# Fitting a helical minibinder to FlgB

A glutamate sits in a loop of FlgB, a rod protein of the bacterial flagellar basal body, placing a negative charge beside a helical surface of leucines, alanines and polar amides. The 65-residue minibinder followed here lays two helices across that surface.

Target sequence: MIDALFSQPNYLAAKKLLDVTAIRQEAIASNLANLETPNYKRLDVAPAFENQLRQALASGSPAAISSLQPALTQDSSAVASRRDGNTVNLESELMHLNQNVMEHNLETQLVTGSLLKLRMAITGRPV

Starting binder: GEKERKIRKLTHVKNILEGMIDASEEAAAENRGNGILHAMLLSTISQWKDVLAVVMAKIQAIKDS

Predicted starting complex, target first:
């Protein structure tokens, strides 16, 4: 019973998306730190990851979800914001940071909510 | 020079992040009675401080080069 709860596709997806926010924060920090680095190309989570997660959810396989690994890549959609080829735009990057923090907080609430439901099932006490 | 210009621009980023952190710390103090909101503000502050640390490390690395 307990293992089945934590193997639910929605719970596993929320945990994987939380991992994405952690990796994206690393990319955003690097992008901001390299705002003035000639020819620097902004990093982001590979755009294929979202489709890969959707496909794994559709398969219904917990193993397929668990095996996905988000990765950083250069953002090919970003255009140079500077003559030196750097693709980091400060205002856009700060927006990405704020969006990532909000996503992190949302995914944390989804994961935490699942843990509270499990605690209630084990102890019979509401939290 | 180029080194000073990079430091000035990154210091601008540092100041923006510090302002965002300061504003959120004020909001957290104003909302200590709302447990969920207060926890989310603390998490937000922690995440922004981690990013700030990376920016500050870059500034120091340029000064040391």
């Amino acid at each position: 019973m307990i293992d089945a709860l934590f193997s639910q596709p929605n719970y596993l997806a929320a945990k994987k998306l939380l991992d994405v926010t952690a990796i994206r924060q690393e990319a955003i920090a690097s992008n901001l730190a390299n705002l003035e680095t000639p020819n620097y190309k902004r990093l982001d989570v590979a755009p294929a990851f979202e489709n890969q997660l959707r496909q794994a959810l559709a398969s219904g396989s917990p193993a397929a979800i668990s095996s996905l690994q988000p990765a950083l890549t250069q953002d090919s959609s970003a255009v140079a914001s500077r003559r030196d080829g750097n693709t980091v735009n400060l205002e856009s990057e700060l927006m990405h940071l704020n969006q990532n923090v909000m996503e992190h907080n949302l995914e944390t609430q989804l994961v935490t909510g699942s843990l509270l439901k499990l605690r209630m099932a084990i102890t019979g006490r509401p939290v | 020079g180029e080194k000073e210009r990079k430091i000035r621009k990154l210091t601008h980023v540092k100041n923006i992040l510090e302002g965002m952190i300061d504003a959120s710390e004020e909001a957290a103090a104003e909302n200590r009675g709302n447990g969920i909101l207060h926890a989310m503000l603390l998490s937000t502050i922690s995440q922004w401080k981690d990013v700030l640390a990376v920016v500050m490390a870059k500034i120091q690395a340029i000064k040391d080069s």

Every structure and outcome here is a computer model's prediction of binding, with nothing measured at the bench.

At the start, binder helix 1 runs from that glutamate, the target's Glu36, toward target Leu90 and Leu94. Binder helix 2 stretches from target Asn105, past Val101 and Gln25, to Ala33. Each trial makes several substitutions in the incumbent, the best binder so far, and is judged against it.

## The hydrophobic face and its borders

The first trial combines H12L and I16V in helix 1. The binder's His12 only grazes target Leu90, while its Ile16 rests against target Leu94. The pair is predicted to be very harmful, and the starting design stays. The variant cannot be placed reliably on the target, so there are no new contacts to read. Valine is one carbon shorter than isoleucine and may fall short of Leu94, although the loss of the histidine could also matter.

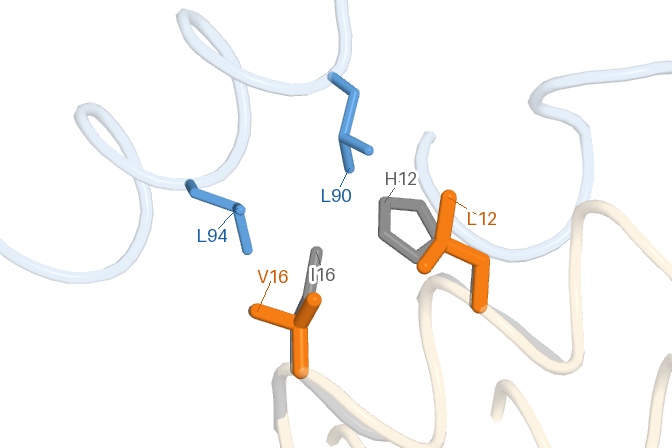
I16V and H12L are laid onto the earlier pose, with old side chains in gray, new ones in orange, and target Leu90 and Leu94 in blue. These views use one predicted model apiece and draw its polar contacts as dashes; only those that persist from model to model count as bonds in the text.

Next come D50K and V51F in helix 2. Binder Asp50 lies at the fringe of target Gln25, and binder Val51 sits against target Gln25 and Ala29. These substitutions are predicted to be severely harmful and are dropped. No dependable binding arrangement emerges. A surface alanine lets a partner helix come close, plausibly leaving no room for a phenyl ring, but the accompanying charge reversal cannot be excluded as a cause.

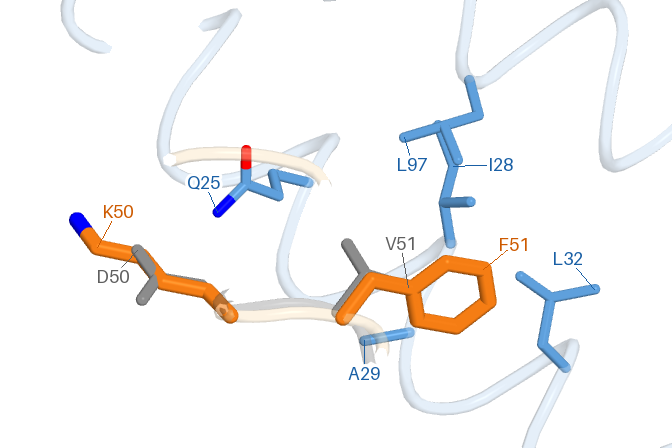
V51F and D50K are superimposed on the earlier pose beside target Gln25, Ile28, Ala29, Leu32 and Leu97.

S43R and K58E alter opposite ends of helix 2's contact strip, where binder Ser43 hydrogen-bonds to target Asn105 and binder Lys58 leans on target Ala33. The prediction is that they are very harmful, so neither is kept. The model finds no convincing placement. Arginine may crowd the space that serine occupies, or glutamate may be a poor substitute for lysine's long hydrocarbon stem.

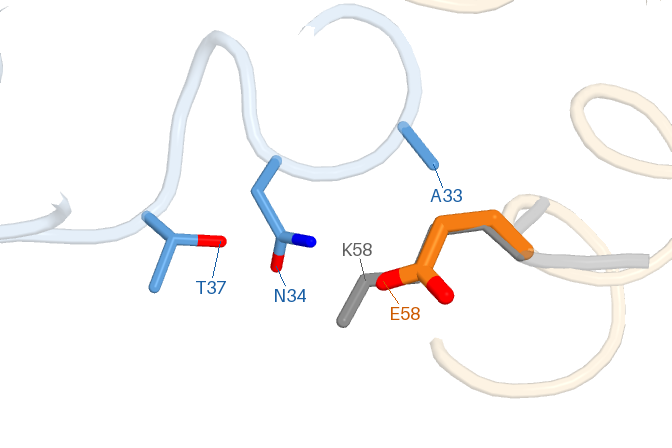
K58E is laid onto the earlier pose near target Ala33, Asn34 and Thr37.

## Around the target's Asn105 and Gln25

The fourth trial pairs T44S with A61E. Binder Thr44 touches target Val101 and hydrogen-bonds to target Asn105, whereas binder Ala61 has no lasting contact. Together they are predicted to be helpful, and both enter the incumbent. Ser44 keeps the hydrogen bond but leaves Val101, and Glu61 makes no steady contact. Nearby, binder Trp48 now reaches target Val101 and binder Val51 reaches target Leu97. The helix may settle a little differently, but neither substitution can be credited alone.

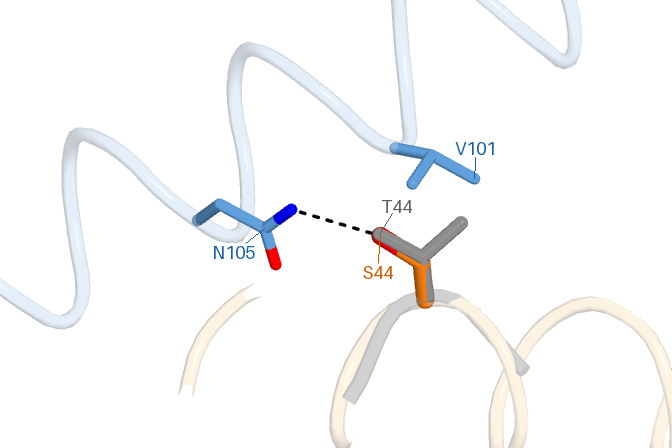
T44S is shown with target Val101 and Asn105.

V13I, Q47L and D50L arrive together. In the incumbent, Val13 nestles against target Leu32 and Leu90, Gln47 lies on target Val101 and His104 while hydrogen-bonding to Asn105, and Asp50 skims target Gln25. This set is predicted to be highly harmful and is discarded. Ile13 retains only Leu90. Both new leucines touch Gln25, and Leu47 keeps Val101 and His104, exchanging the Asn105 bond for a backbone hydrogen bond to Gln25. Binder Val51 loses target Leu97. One reading is that extra hydrophobic bulk disturbs an already close fit.

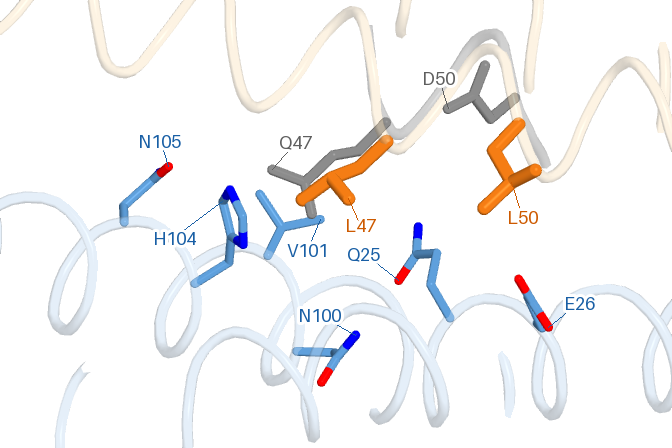
Q47L and D50L appear among target Gln25, Val101, His104 and Asn105.

## The target's Glu36 loop and the middle of binder helix 2

The sixth trial makes K9R and A27E. Binder Lys9 lies along target Leu35 and Glu36, and binder Ala27 has no steady partner on the target. The combination is predicted to be helpful and becomes the incumbent. Arg9 gives up Leu35 but stays against Glu36 and forms a salt bridge with it, while Glu27 gains no stable contact. Arginine's flat guanidinium group pairs well with a carboxylate, which offers a possible explanation, though Glu27 could contribute through overall charge.

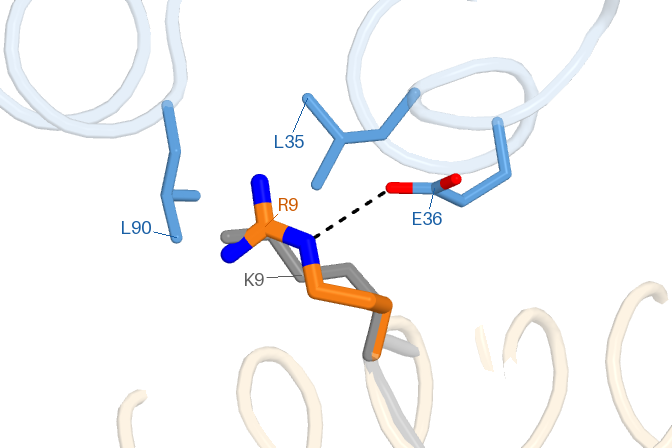
K9R is drawn with target Leu35, Glu36 and Leu90.

S44H and V51L replace the binder serine that bonds to target Asn105 and the binder valine lodged among target Gln25, Ala29 and Leu97. They are predicted to be strongly harmful, leaving the incumbent in place. No trustworthy pose results. Both larger residues tried at binder position 51 accompany a steep decline, which suggests a tight space, although histidine at 44 could be disruptive in itself.

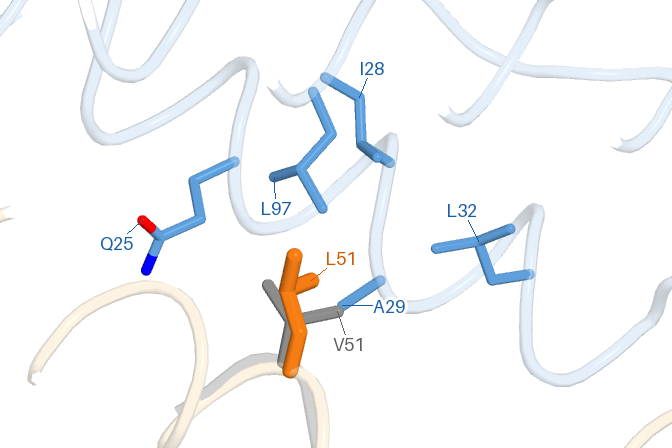
V51L is overlaid on the earlier pose with target Gln25, Ile28, Ala29, Leu32 and Leu97.

The eighth trial introduces R9G and E25K. Binder Arg9 holds the salt bridge to target Glu36, and binder Glu25 has no persistent target contact. The pair is predicted to be harmless, with no real gain either, so the incumbent stands. Gly9 scarcely reaches Glu36, and Lys25 finds no regular partner. This tempers the earlier reading of arginine: the salt bridge seems dispensable, unless E25K compensates in a way the contacts do not reveal.

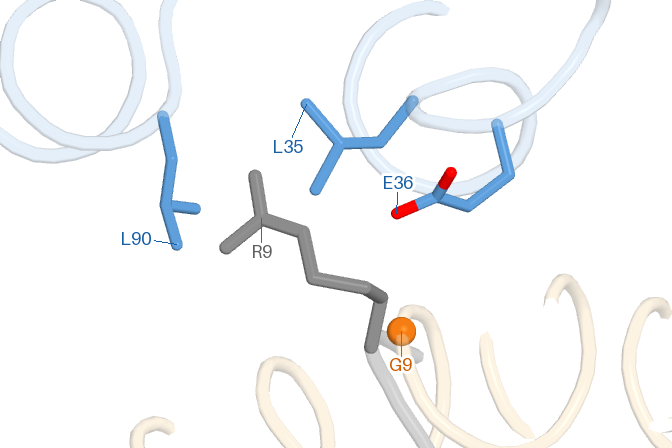
R9G is shown beside target Leu35, Glu36 and Leu90.

## The target helix from Leu97 to Asn105

M40Q and Q47F come next. Binder Met40 rests on target Asn105 and makes a backbone hydrogen bond with it. Binder Gln47 also bonds to Asn105, while touching target Gln25, Val101 and His104. The substitutions are predicted to be harmful and are not carried forward. Both bonds to Asn105 disappear, although Gln40 still touches it and Phe47 keeps its predecessor's packing and adds a backbone bond to Gln25. Elsewhere, binder Ser43 bonds to target His104, binder Val51 loses target Leu97, and binder Arg9 nears the similarly charged target Arg82. Lost polar pairing or a shifted fit may be responsible.

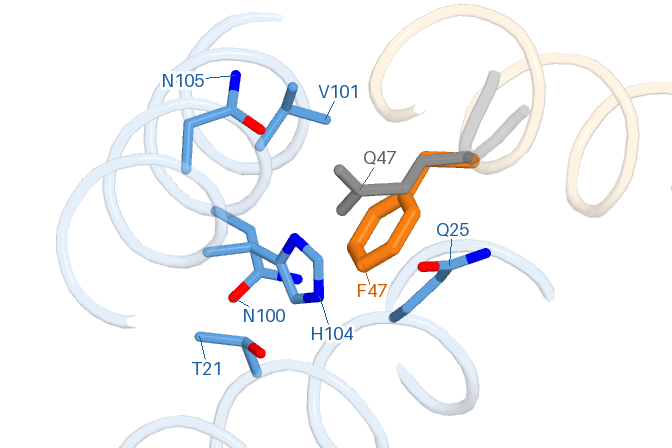
Q47F is pictured with target Gln25, Val101, His104 and Asn105.

The tenth trial applies S44T and Q60E. Binder Ser44 hydrogen-bonds to target Asn105, and binder Gln60 has no sustained contact. The predicted effect is neutral, and the incumbent is retained. Thr44 keeps the bond and regains target Val101, while Glu60 stays unengaged. Binder Gln47 loses its Asn105 bond, and binder Arg5 loses both its salt bridge to target Glu36 and its proximity to target Arg82. Serine and threonine look nearly interchangeable here, which cautions against attributing the fourth trial's gain to serine.

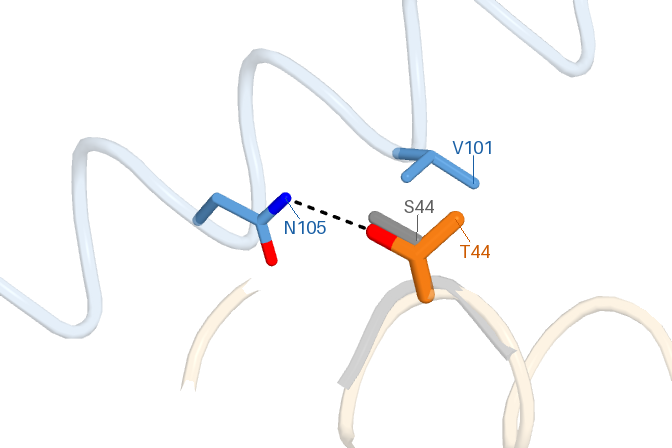
S44T appears next to target Val101 and Asn105.

S44N, W48Y and A57K are then tried together. Binder Ser44 bonds to target Asn105, binder Trp48 covers target Leu97 and Val101, and binder Ala57 has no steady contact. The trio is predicted to be helpful, and all three join the incumbent. Asn44 bonds to Asn105 and touches Val101. Tyr48 preserves the aromatic packing and adds a hydrogen bond to target Asn98, while Lys57 has no regular partner.

The surroundings adjust as well: binder Val55 meets target Leu32, binder Ser43 and Gln47 lose their bonds to target Asn105, and binder Val51 leaves target Leu97. Tyrosine is an appealing explanation, because its ring can cover a hydrophobic patch while its hydroxyl meets a neighboring amide, but the trial does not isolate it.

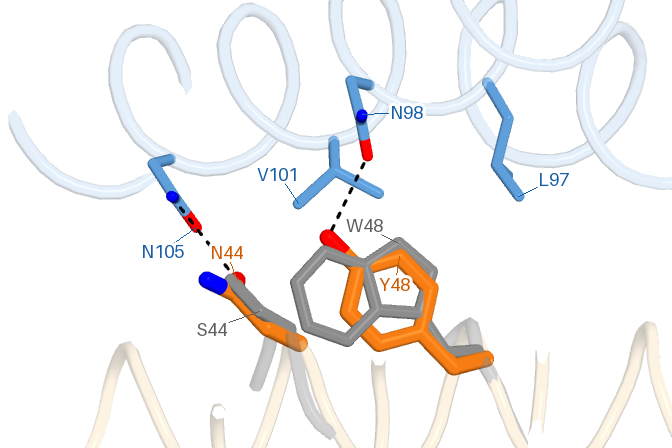
W48Y and S44N face target Leu97, Asn98, Val101 and Asn105.

## The polar contacts at target Glu36 and Asn105

The twelfth trial makes R9L and N44I. Binder Arg9 pairs with target Glu36, and binder Asn44 contacts target Val101 and bonds to Asn105. This combination is predicted to be very harmful and is set aside. Leu9 lies against target Leu35 and Glu36 without a salt bridge, Ile44 keeps only Val101, and binder Val55 loses target Leu32. Since glycine is tolerated at position 9, suspicion falls on Ile44, whose side chain cannot hydrogen-bond to Asn105. Leucine may nevertheless carry a cost of its own.

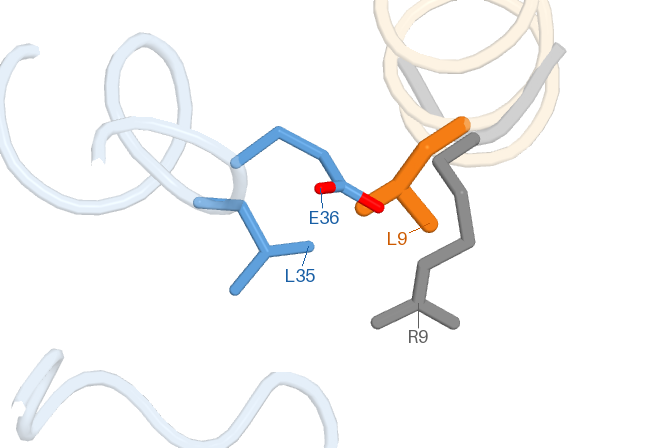
R9L is shown against target Leu35 and Glu36.

N44T and Q60E change the same binder asparagine, with its contacts to target Val101 and Asn105, along with the unengaged binder Gln60. They are predicted to be harmless but bring no advance, and are not adopted. Thr44 maintains both contacts, and Glu60 makes no steady one. Binder Ser43 recovers its bond to Asn105, and binder Val51 returns to target Leu97. Threonine branches near the backbone just as isoleucine does, so its hydroxyl or its smaller size probably explains why it is tolerated.

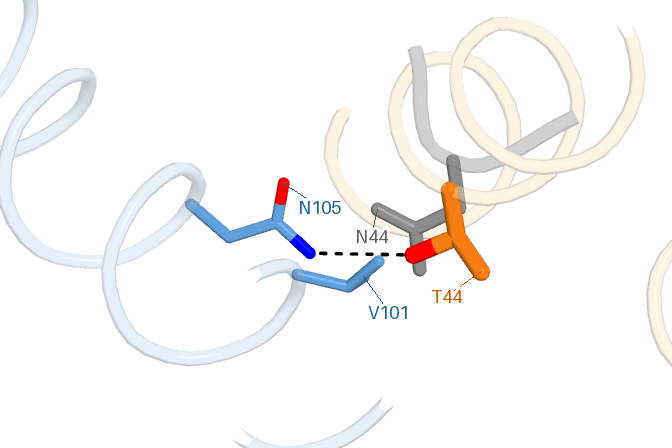
N44T is drawn with target Val101 and Asn105.

## Along the length of binder helix 2

The fourteenth trial combines Q47T and K58S. Binder Gln47 spans target Gln25, Val101 and His104, and binder Lys58 rests on target Ala33. In the prediction these are harmful, so the incumbent remains. Thr47 keeps Gln25 and Val101 but misses His104, and binder Val51 loses target Gln25. Ser58 still touches Ala33 and gains a hydrogen bond to its backbone. The shorter side chains may cover too little surface for that new bond to make up the difference.

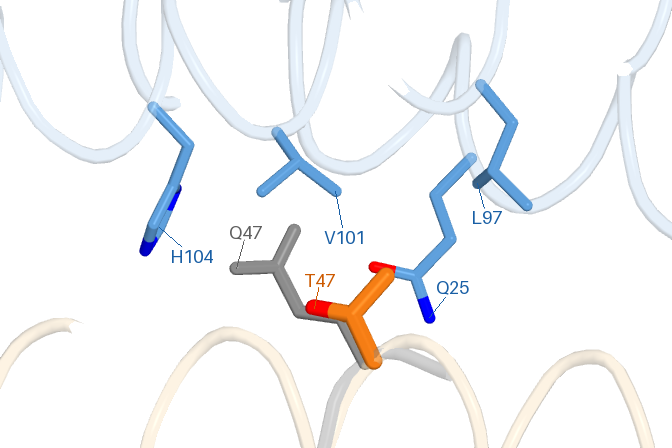
Q47T sits among target Gln25, Leu97, Val101 and His104.

N44T returns, now with D64N. Binder Asn44 again starts out against target Val101 and bonded to Asn105, while binder Asp64 has no stable contact. Essentially no change is predicted, and neither substitution is kept. Thr44 preserves both interactions, and Asn64 acquires no lasting partner. Binder Ser43 and Gln47 bond to Asn105, binder Val51 regains target Leu97, and binder Val55 loses target Leu32. The result supports the idea that position 44 needs a compact hydrogen-bonding group more than asparagine in particular.

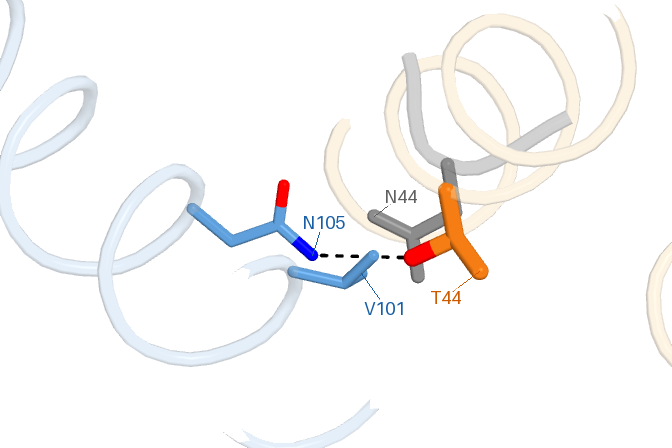
Target Val101 and Asn105 are shown with the N44T substitution.

K6R and M40N address opposite edges of the site, where binder Lys6 touches target Glu36 and binder Met40 touches target Asn105. The pair is predicted to be harmless, without displacing the incumbent. Arg6 and Asn40 retain those contacts, Asn40 adds a hydrogen bond to target Gln109, and binder Ser43 bonds to Asn105. Such peripheral bonds may add little because water can satisfy the same groups.

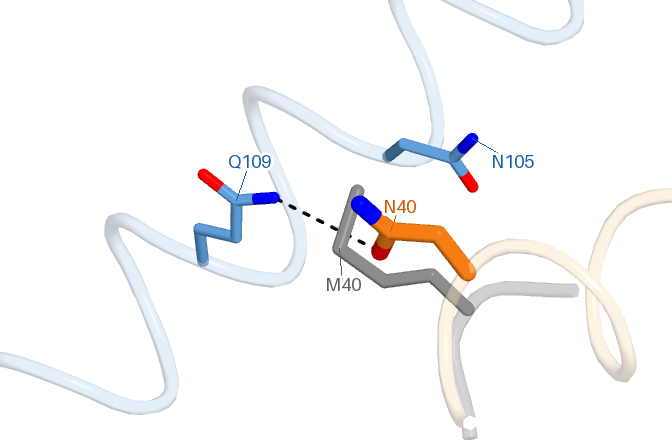
M40N is pictured beside target Asn105 and Gln109.

## The interface as a whole

The best design is the incumbent from the eleventh trial, which is predicted to bind far better than the start. Relative to the starting sequence, it carries K9R, A27E, T44N, W48Y, A57K and A61E.

Final binder: GEKERKIRRLTHVKNILEGMIDASEEEAAENRGNGILHAMLLSNISQYKDVLAVVMKKIQEIKDS

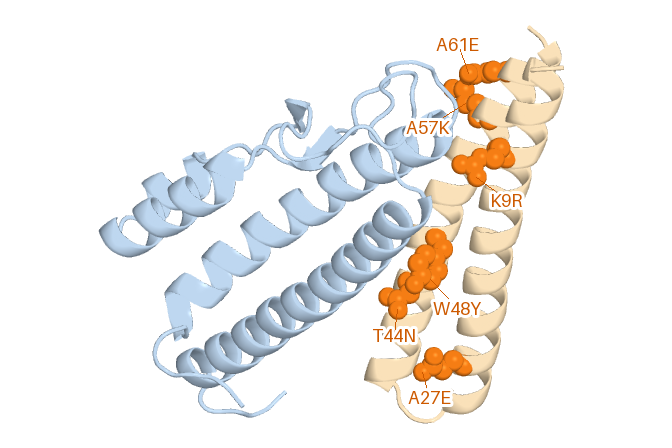
The final complex shows the target in pale blue and the binder in pale orange, with side chains that differ from the start as orange spheres.

The predictions favor a closely fitted hydrophobic face. On binder helix 1, Leu10 meets target Ala33, Val13 meets target Leu32 and Leu90, and Ile16 meets target Leu94. On helix 2, valines at 51, 54 and 55 cover the target's Gln25, Ala29 and Leu32 region, with Lys58 against target Ala33. Variants that enlarge binder position 13 or 51, or shorten 16, fare much worse, though always alongside other substitutions.

Beside that face, the predictions favor side chains that combine packing with polarity. Binder position 44 suits serine, threonine or asparagine, each able to bond to target Asn105. Position 47 does best with glutamine lying across target Gln25, Val101 and His104, as variants with leucine, phenylalanine or threonine all decline. At 48, the best design has a tyrosine that covers target Leu97 and Val101 and bonds to Asn98.

The edges appear more forgiving: binder positions 6 and 40 accept some change, and Arg9 complements target Glu36 without seeming essential. What the predictions chiefly discourage is adding bulk where the helices already fit closely, and replacing the polar side chains at binder positions 44 and 47 with purely hydrophobic ones.